# Shaping a nanobody against PDI3

The starting design is a 125-residue nanobody aimed at protein disulfide isomerase PDI3 from Hexamita inflata, possibly a single domain of it.

Target sequence: MIALVVSFSQVLDVTNNLGQEIKKNKYILVNYCDTKNKFCNILKPKYDELAVQMESSQFVIAFIDCSLNKDSCKNNEVNNYPTLNLYISGKLVEEYNFGPKEVVDIKKWLQAWDGKEL

Starting nanobody: QVQLVETGGGLVQAGGSLRLSCAASGRDSFIFIMAWFRQAPGTEREFVALIKYSGSTYYADSVKGRFVISRDNDKNMAYLQMNSLKSEDTAIYYCGAIVKFIRTPGLSESDYDYWGQGTQVTVSS

A model of the two together, with the target as the first chain:
Amino acid sequence: MIALVVSFSQVLDVTNNLGQEIKKNKYILVNYCDTKNKFCNILKPKYDELAVQMESSQFVIAFIDCSLNKDSCKNNEVNNYPTLNLYISGKLVEEYNFGPKEVVDIKKWLQAWDGKEL
Amino acid sequence: QVQLVETGGGLVQAGGSLRLSCAASGRDSFIFIMAWFRQAPGTEREFVALIKYSGSTYYADSVKGRFVISRDNDKNMAYLQMNSLKSEDTAIYYCGAIVKFIRTPGLSESDYDYWGQGTQVTVSS
Repeated sequence: MIALVVSFSQVLDVTNNLGQEIKKNKYILVNYCDTKNKFCNILKPKYDELAVQMESSQFVIAFIDCSLNKDSCKNNEVNNYPTLNLYISGKLVEEYNFGPKEVVDIKKWLQAWDGKEL
Repeated sequence: QVQLVETGGGLVQAGGSLRLSCAASGRDSFIFIMAWFRQAPGTEREFVALIKYSGSTYYADSVKGRFVISRDNDKNMAYLQMNSLKSEDTAIYYCGAIVKFIRTPGLSESDYDYWGQGTQVTVSS
């Protein structure tokens, strides 16, 4: 087994500007998390790898720390962590709520939306 | 406005299989979720399976492992492959569609914007 240590992530931190980044970016995936939540911590290295794999795509891979901005997460009706929401042209189009939270599965999910406009 | 037409219902013996189809037609609506619900006499319409535009699926516990939902986004079709049928599966099967984005998985009848007329499935012993 080879352990990969990644010192920098292509994940965009939107903790303080969630609404602005959702509006600005045509395709943005937002990982809503709380750093105290163990499932968020399990997801983090996979999410960092997803961002690396999606680096050349039109998808912005972002996260928000809901412990540092509880109101933004509540205003987006996020009731549990982690929550993965895909926004296209400022509109929520799908929550990833039924599949495994593995890089290959999330990537396939995002690619189903690639090039779609609403 | 969207019109939904179900086909493929019929009479089948227990242990058998059926494939239901749902054709969606109409203008200008993006279909986020297509689903199958069913209703037996004297009961409320119950959730069976759904499929999102992305291909993500969810199944009622009672059909998990026996039923497979799929969709063809280019043709606006949804399909329900029903295997290992039981007498308890006897019902009218309805195709539903959600054309507005929603924040929930679409498990409630009231979440759906359009319904088909239904197709009868009868499973004999």

Positions are numbered sequentially along each chain, without an antibody numbering scheme. All structures and effects are computed, by comparing predicted interfaces, rather than measured.

The nanobody lies across a target strand running from L92 to E95, the loop after it and a nearby helix. In CDR1, F30 rests on the target's W113 and L118, and F32 on its V93. In CDR2, K52 lies against the target's E94 and F98 and hydrogen-bonds to its N97 and E95 backbone. The binder's Y53 meets the target's W113 and K116, while S54 hydrogen-bonds to its E94. The binder's L50, Y58 and P105 gather around target F98. In CDR3, F101 covers target L92, and R103 forms a salt bridge with target E77.

Each round makes replacements in the reference, the best design so far, and is compared with it.

## Around the target's central strand

What comes of L to I at position 50, S to N at 56 and R to P at 103? The variant ranks worse, and the model cannot place it reliably. Proline gives up the salt bridge to target E77, and isoleucine reshapes a contact with target F98, but the replacements cannot be judged separately.

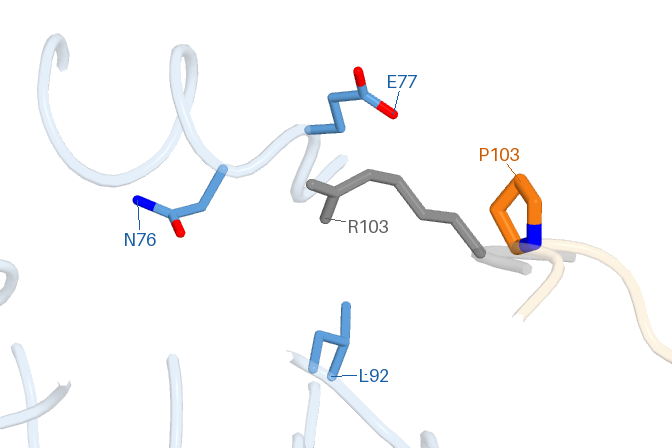
R to P at position 103 near target N76, E77 and L92, with the old side chain gray, the new one orange and target residues blue. In every panel, a dashed line is a polar contact in that particular model; the text counts only contacts that most of the models share.

How does K to A at position 52 fare alone? It is predicted to be beneficial and becomes the reference. Alanine only grazes target E94, surrendering lysine's hydrogen bonds and its contact with target F98. Perhaps confining a charge beside that ring costs more than the bonds repay.

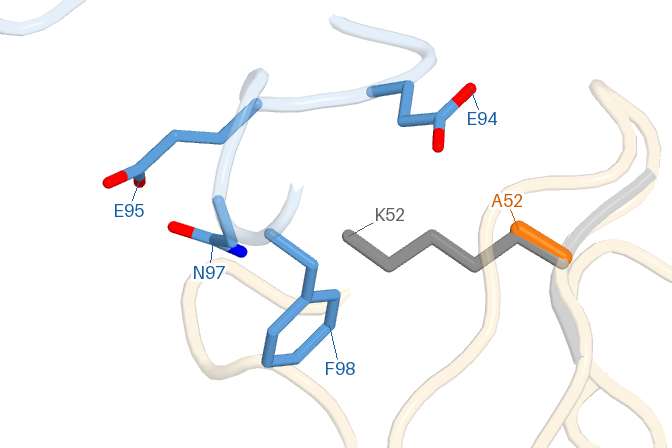
K to A at position 52, with target E94, E95, N97 and F98.

Suppose we combine F to W at position 32, Y to L at 53 and F to L at 101? This ranks far worse, with no dependable pose. In the reference, these rings cover the target's V93 and L118, W113 and K116, and L92 through E94, respectively. Enlarging one and swapping two for leucine may spoil the fit.

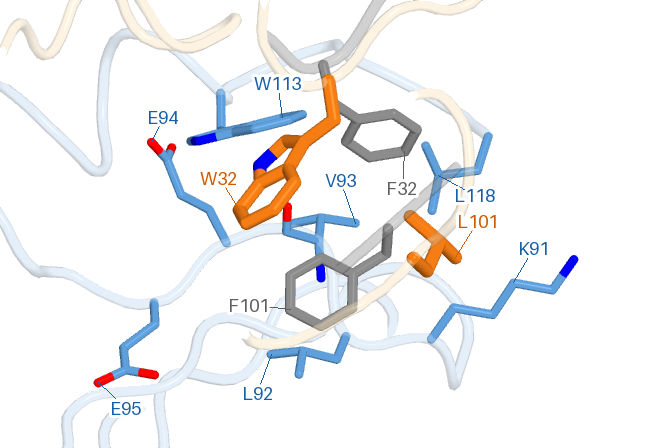
F to W at position 32 and F to L at 101, with target L92, V93, E94 and L118.

## CDR2 between target F98 and W113

What about Y to F at position 53, S to Y at 56 and L to R at 107? The set is predicted to be neutral, so the reference stays. F53 keeps tyrosine's contacts with target W113 and K116, suggesting that the hydroxyl is dispensable. Y56 reaches target F98, but the binder's Y58 leaves it, and CDR1 loses contact with target K116 and L118. Position 107 makes no lasting contact either way.

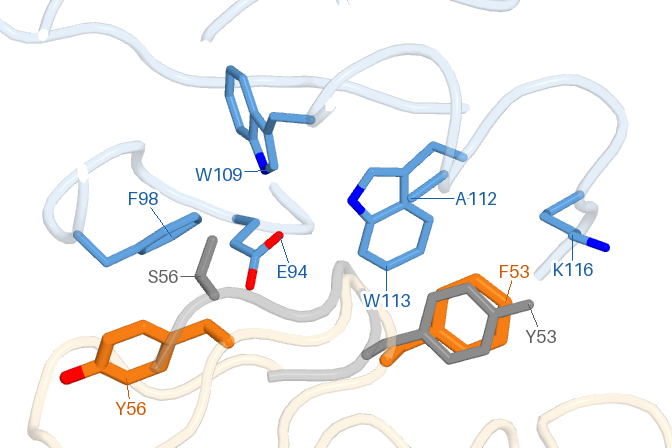
Y to F at position 53 and S to Y at 56, with target F98, W109, W113 and K116.

And if Y to F at position 53 and S to Y at 56 come with T to A at 57? This version underperforms in silico. Again Y56 gains target F98 as Y58 loses it, and alanine drops threonine's faint touch there. The binder's F30 and S54 also slip from target K116 and W113, respectively. The contacts do not clearly explain the difference from the previous round.

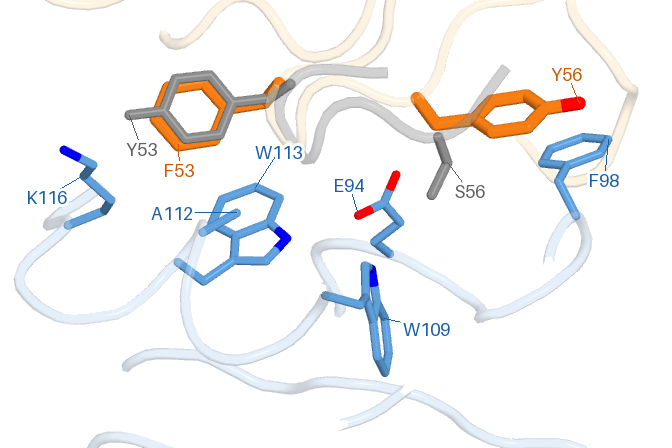
Y to F at position 53 and S to Y at 56, near target E94, F98 and W113.

Where do S to V at position 54, Y to F at 58 and P to I at 105 lead? They are computed to be strongly unfavorable, and the pose becomes uncertain. Valine lacks the hydroxyl that bonds to target E94, a plausible cause, although the other two replacements also alter residues touching target F98.

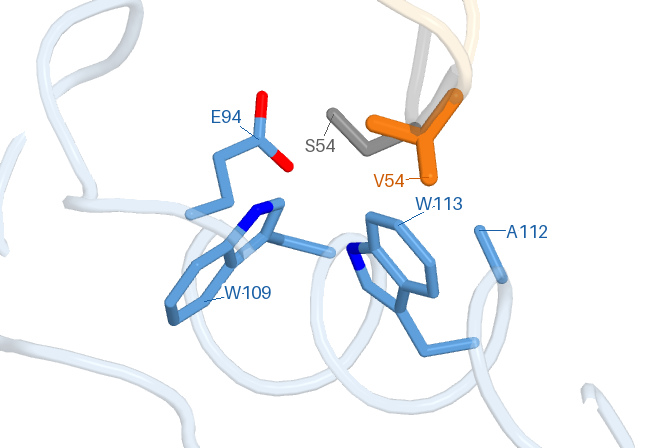
S to V at position 54, with target E94, W109, A112 and W113.

## The rings of CDR1 and CDR3, with their CDR2 neighbors

What follows from S to T at position 56, Y to R at 58 and F to Y at 101? The design ranks worse. T56 and R58 both touch target F98, and Y101 still spans target L92 to E94, but the binder's F32 loses target L118. With so much preserved, the cause is unclear.

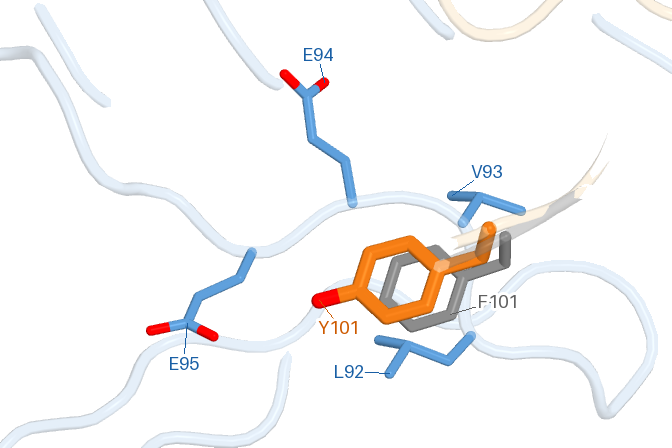
F to Y at position 101, with target L92, V93, E94 and E95.

Now take F to L at position 32, S to G at 54 and F to M at 101: what happens? The variant badly underperforms in silico and has no trustworthy placement. Leucine and methionine remain hydrophobic but lack flat faces to lay on the target strand, and glycine removes the hydroxyl serving target E94. Any of these could matter.

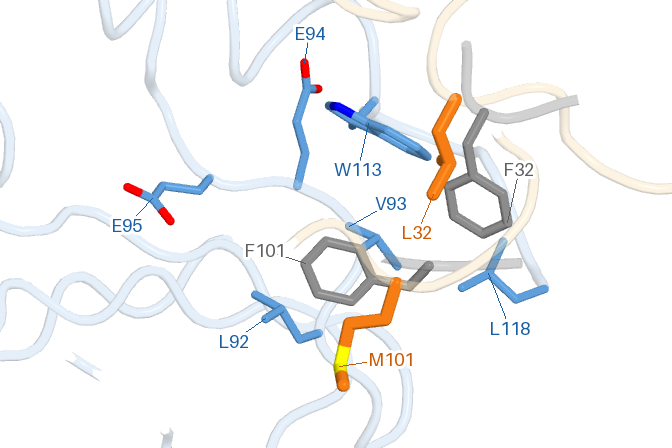
F to M at position 101 and F to L at 32, with target L92, V93, E94 and L118.

How about F to E at position 30, F to Y at 32 and F to L at 101? Together they are predicted to be severely deleterious, leaving the pose unresolved. Glutamate brings charge where F30 covered target W113, K116 and L118, a largely hydrophobic patch, though the other replacements may share the blame.

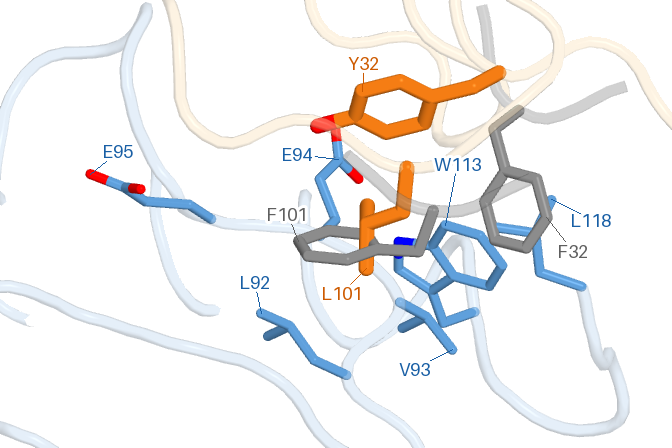
F to L at position 101 and F to Y at 32, with target L92, V93, W113 and L118.

## CDR2 and the target's F98 loop

What does S to Y at position 56 do by itself? It is computed to be unfavorable. Serine only brushes target E94 and W109, whereas tyrosine reaches target F98. However, the binder's Y58 loses that same ring, F32 loses target L118 and S54 loses target W113. In this setting, the added bulk seems to displace its neighbors.

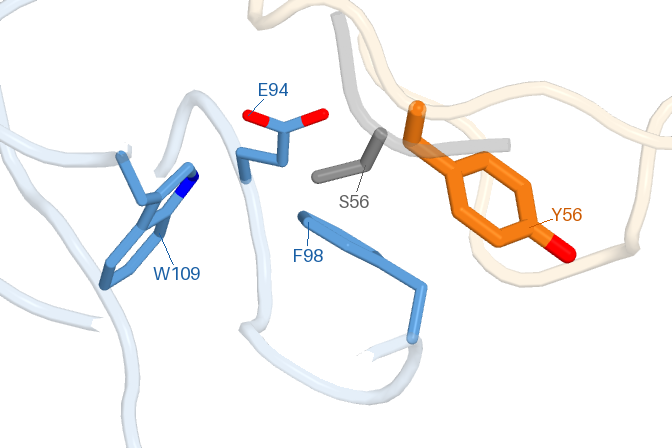
S to Y at position 56, with target E94, F98 and W109.

What of A to Y at position 52, Y to F at 53 and Y to S at 58? The trio outperforms the reference in silico and takes its place. Y52 lies against target E94 and F98, plausibly filling lysine's old space without its charge. F53 keeps its partners, and S56 meets target F98 as position 58 withdraws. S54 gains a backbone hydrogen bond to target E94, while peripheral contacts with target W113, K116 and L118 are lost. No single replacement can claim the gain.

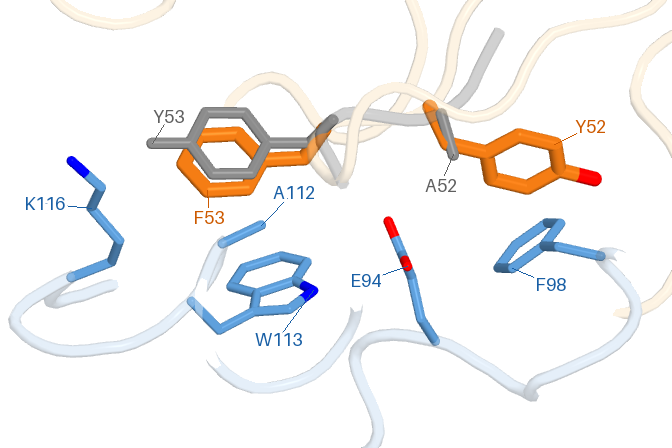
Y to F at position 53 and A to Y at 52, with target E94, F98, W113 and K116.

From here, how do S to Y at position 56, S to Y at 58 and L to R at 107 fare? They rank better and are carried forward. Y56 now touches both target F98 and W109, Y58 hydrogen-bonds to the backbone of target N97, and F101 gains target E95. R107 stays clear of the target. Tyrosine at 56 was unfavorable alone, so its value may depend on neighbors such as Y52.

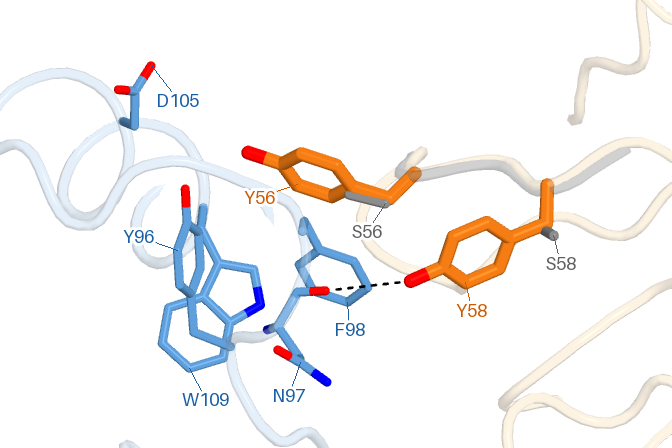
S to Y at positions 56 and 58, with target N97, F98 and W109.

## CDR3 and the wider interface

Does P to L at position 105 matter? It is predicted to be deleterious and is not kept. Neither residue holds a steady target contact in this setting, so contacts offer no explanation. Proline may help shape CDR3.

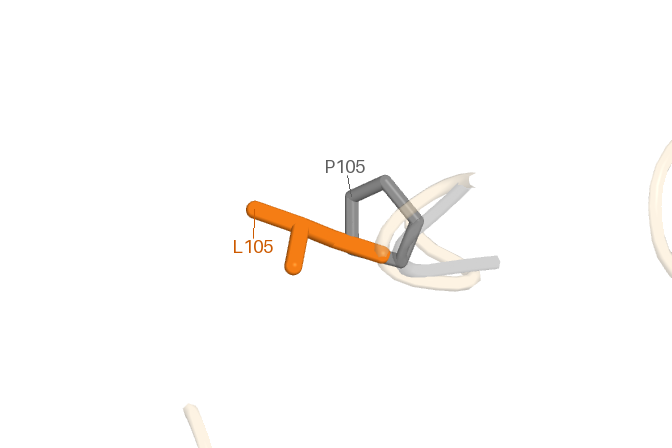
P to L at position 105, with no target residue close enough to draw.

And I to T at the binder's position 98? The ranking is essentially unchanged, and the reference stays. Neither side chain engages the target, which fits a position tolerant of a more polar residue.

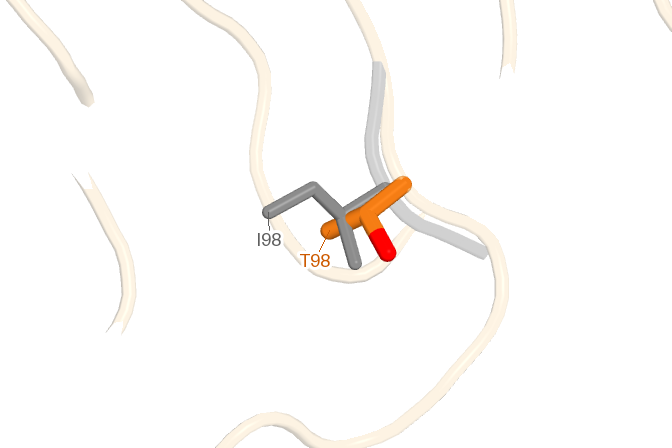
I to T at binder position 98, with no target residue near enough to show.

What results from F to V at position 32, F to G at 53 and Y to L at 56? The variant ranks far worse, and no convincing complex emerges. It removes rings from target V93, from W113 and K116, and from F98 and W109. Smaller residues probably cannot cover those surfaces.

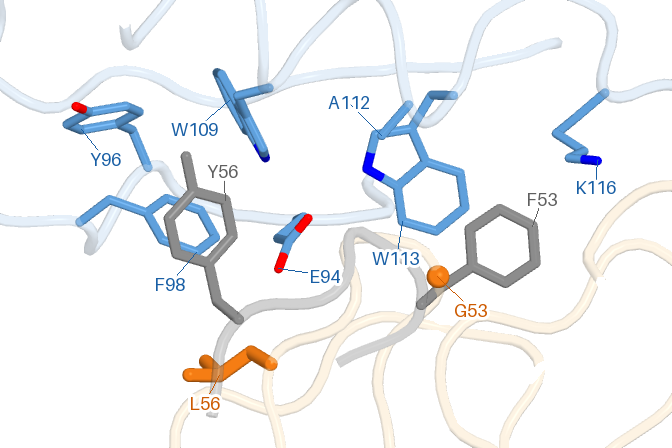
Y to L at position 56 and F to G at 53, with target F98, W109, W113 and K116.

How does the design respond to F to I at position 30, Y to E at 52 and R to D at 103? The combination is computed to be highly unfavorable, with an unreliable pose. Acids replace residues beside target E94 and E77, inviting repulsion, and the ring on target W113 and L118 disappears. Their separate effects are unknown.

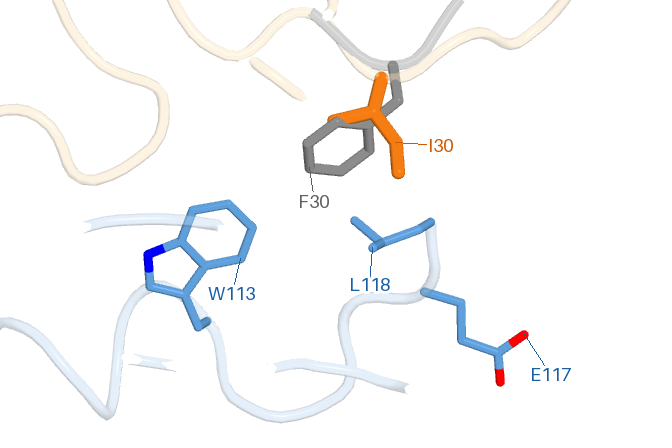
F to I at position 30, laid onto the earlier design's pose, with target W113, E117 and L118.

What about T to A at position 57, I to T at 98 and R to G at 103? This set is predicted to be beneficial and becomes the reference. Glycine gives up arginine's contact with target E77, and the other two positions stay off the target, yet F53 gains a backbone hydrogen bond to target E94. A more flexible CDR3 might let the binder settle, but no variant isolates that effect.

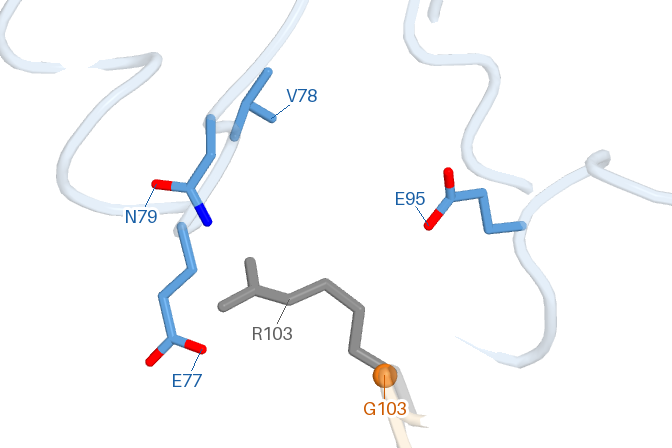
R to G at position 103, with target E77, V78, N79 and E95.

## What the target asks of a binder

That last reference is the best design overall, ranking far better than the start with a confidently predicted interface.

Final nanobody: QVQLVETGGGLVQAGGSLRLSCAASGRDSFIFIMAWFRQAPGTEREFVALIYFSGYAYYADSVKGRFVISRDNDKNMAYLQMNSLKSEDTAIYYCGATVKFIGTPGRSESDYDYWGQGTQVTVSS

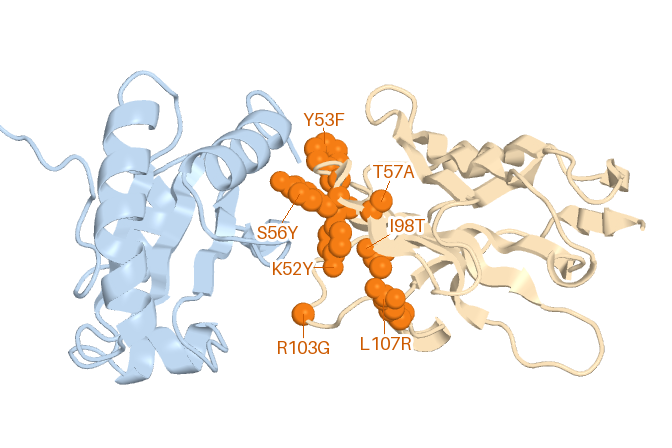
The final complex, with the target pale blue, the binder pale orange and side chains that differ from the start as orange spheres.

The predictions favor aromatic side chains surrounding a small polar center. The binder's Y52, Y56 and Y58 cluster on target F98, with Y56 extending to target W109. F53 covers target W113 and K116, and F30 target W113 and L118. F32 and F101 cover the target strand. At the center, target E94 forms backbone hydrogen bonds with the binder's F53 and S54 and another bond with the serine's side chain.

They also favor keeping the binder's P105, while the salt bridge to target E77 appears dispensable. They argue against charge at position 52 and against tyrosine at 56 without suitable neighbors. Losing the serine at 54 or altering the rings at 30, 32 and 101 also looks risky, although that evidence comes only from combined replacements.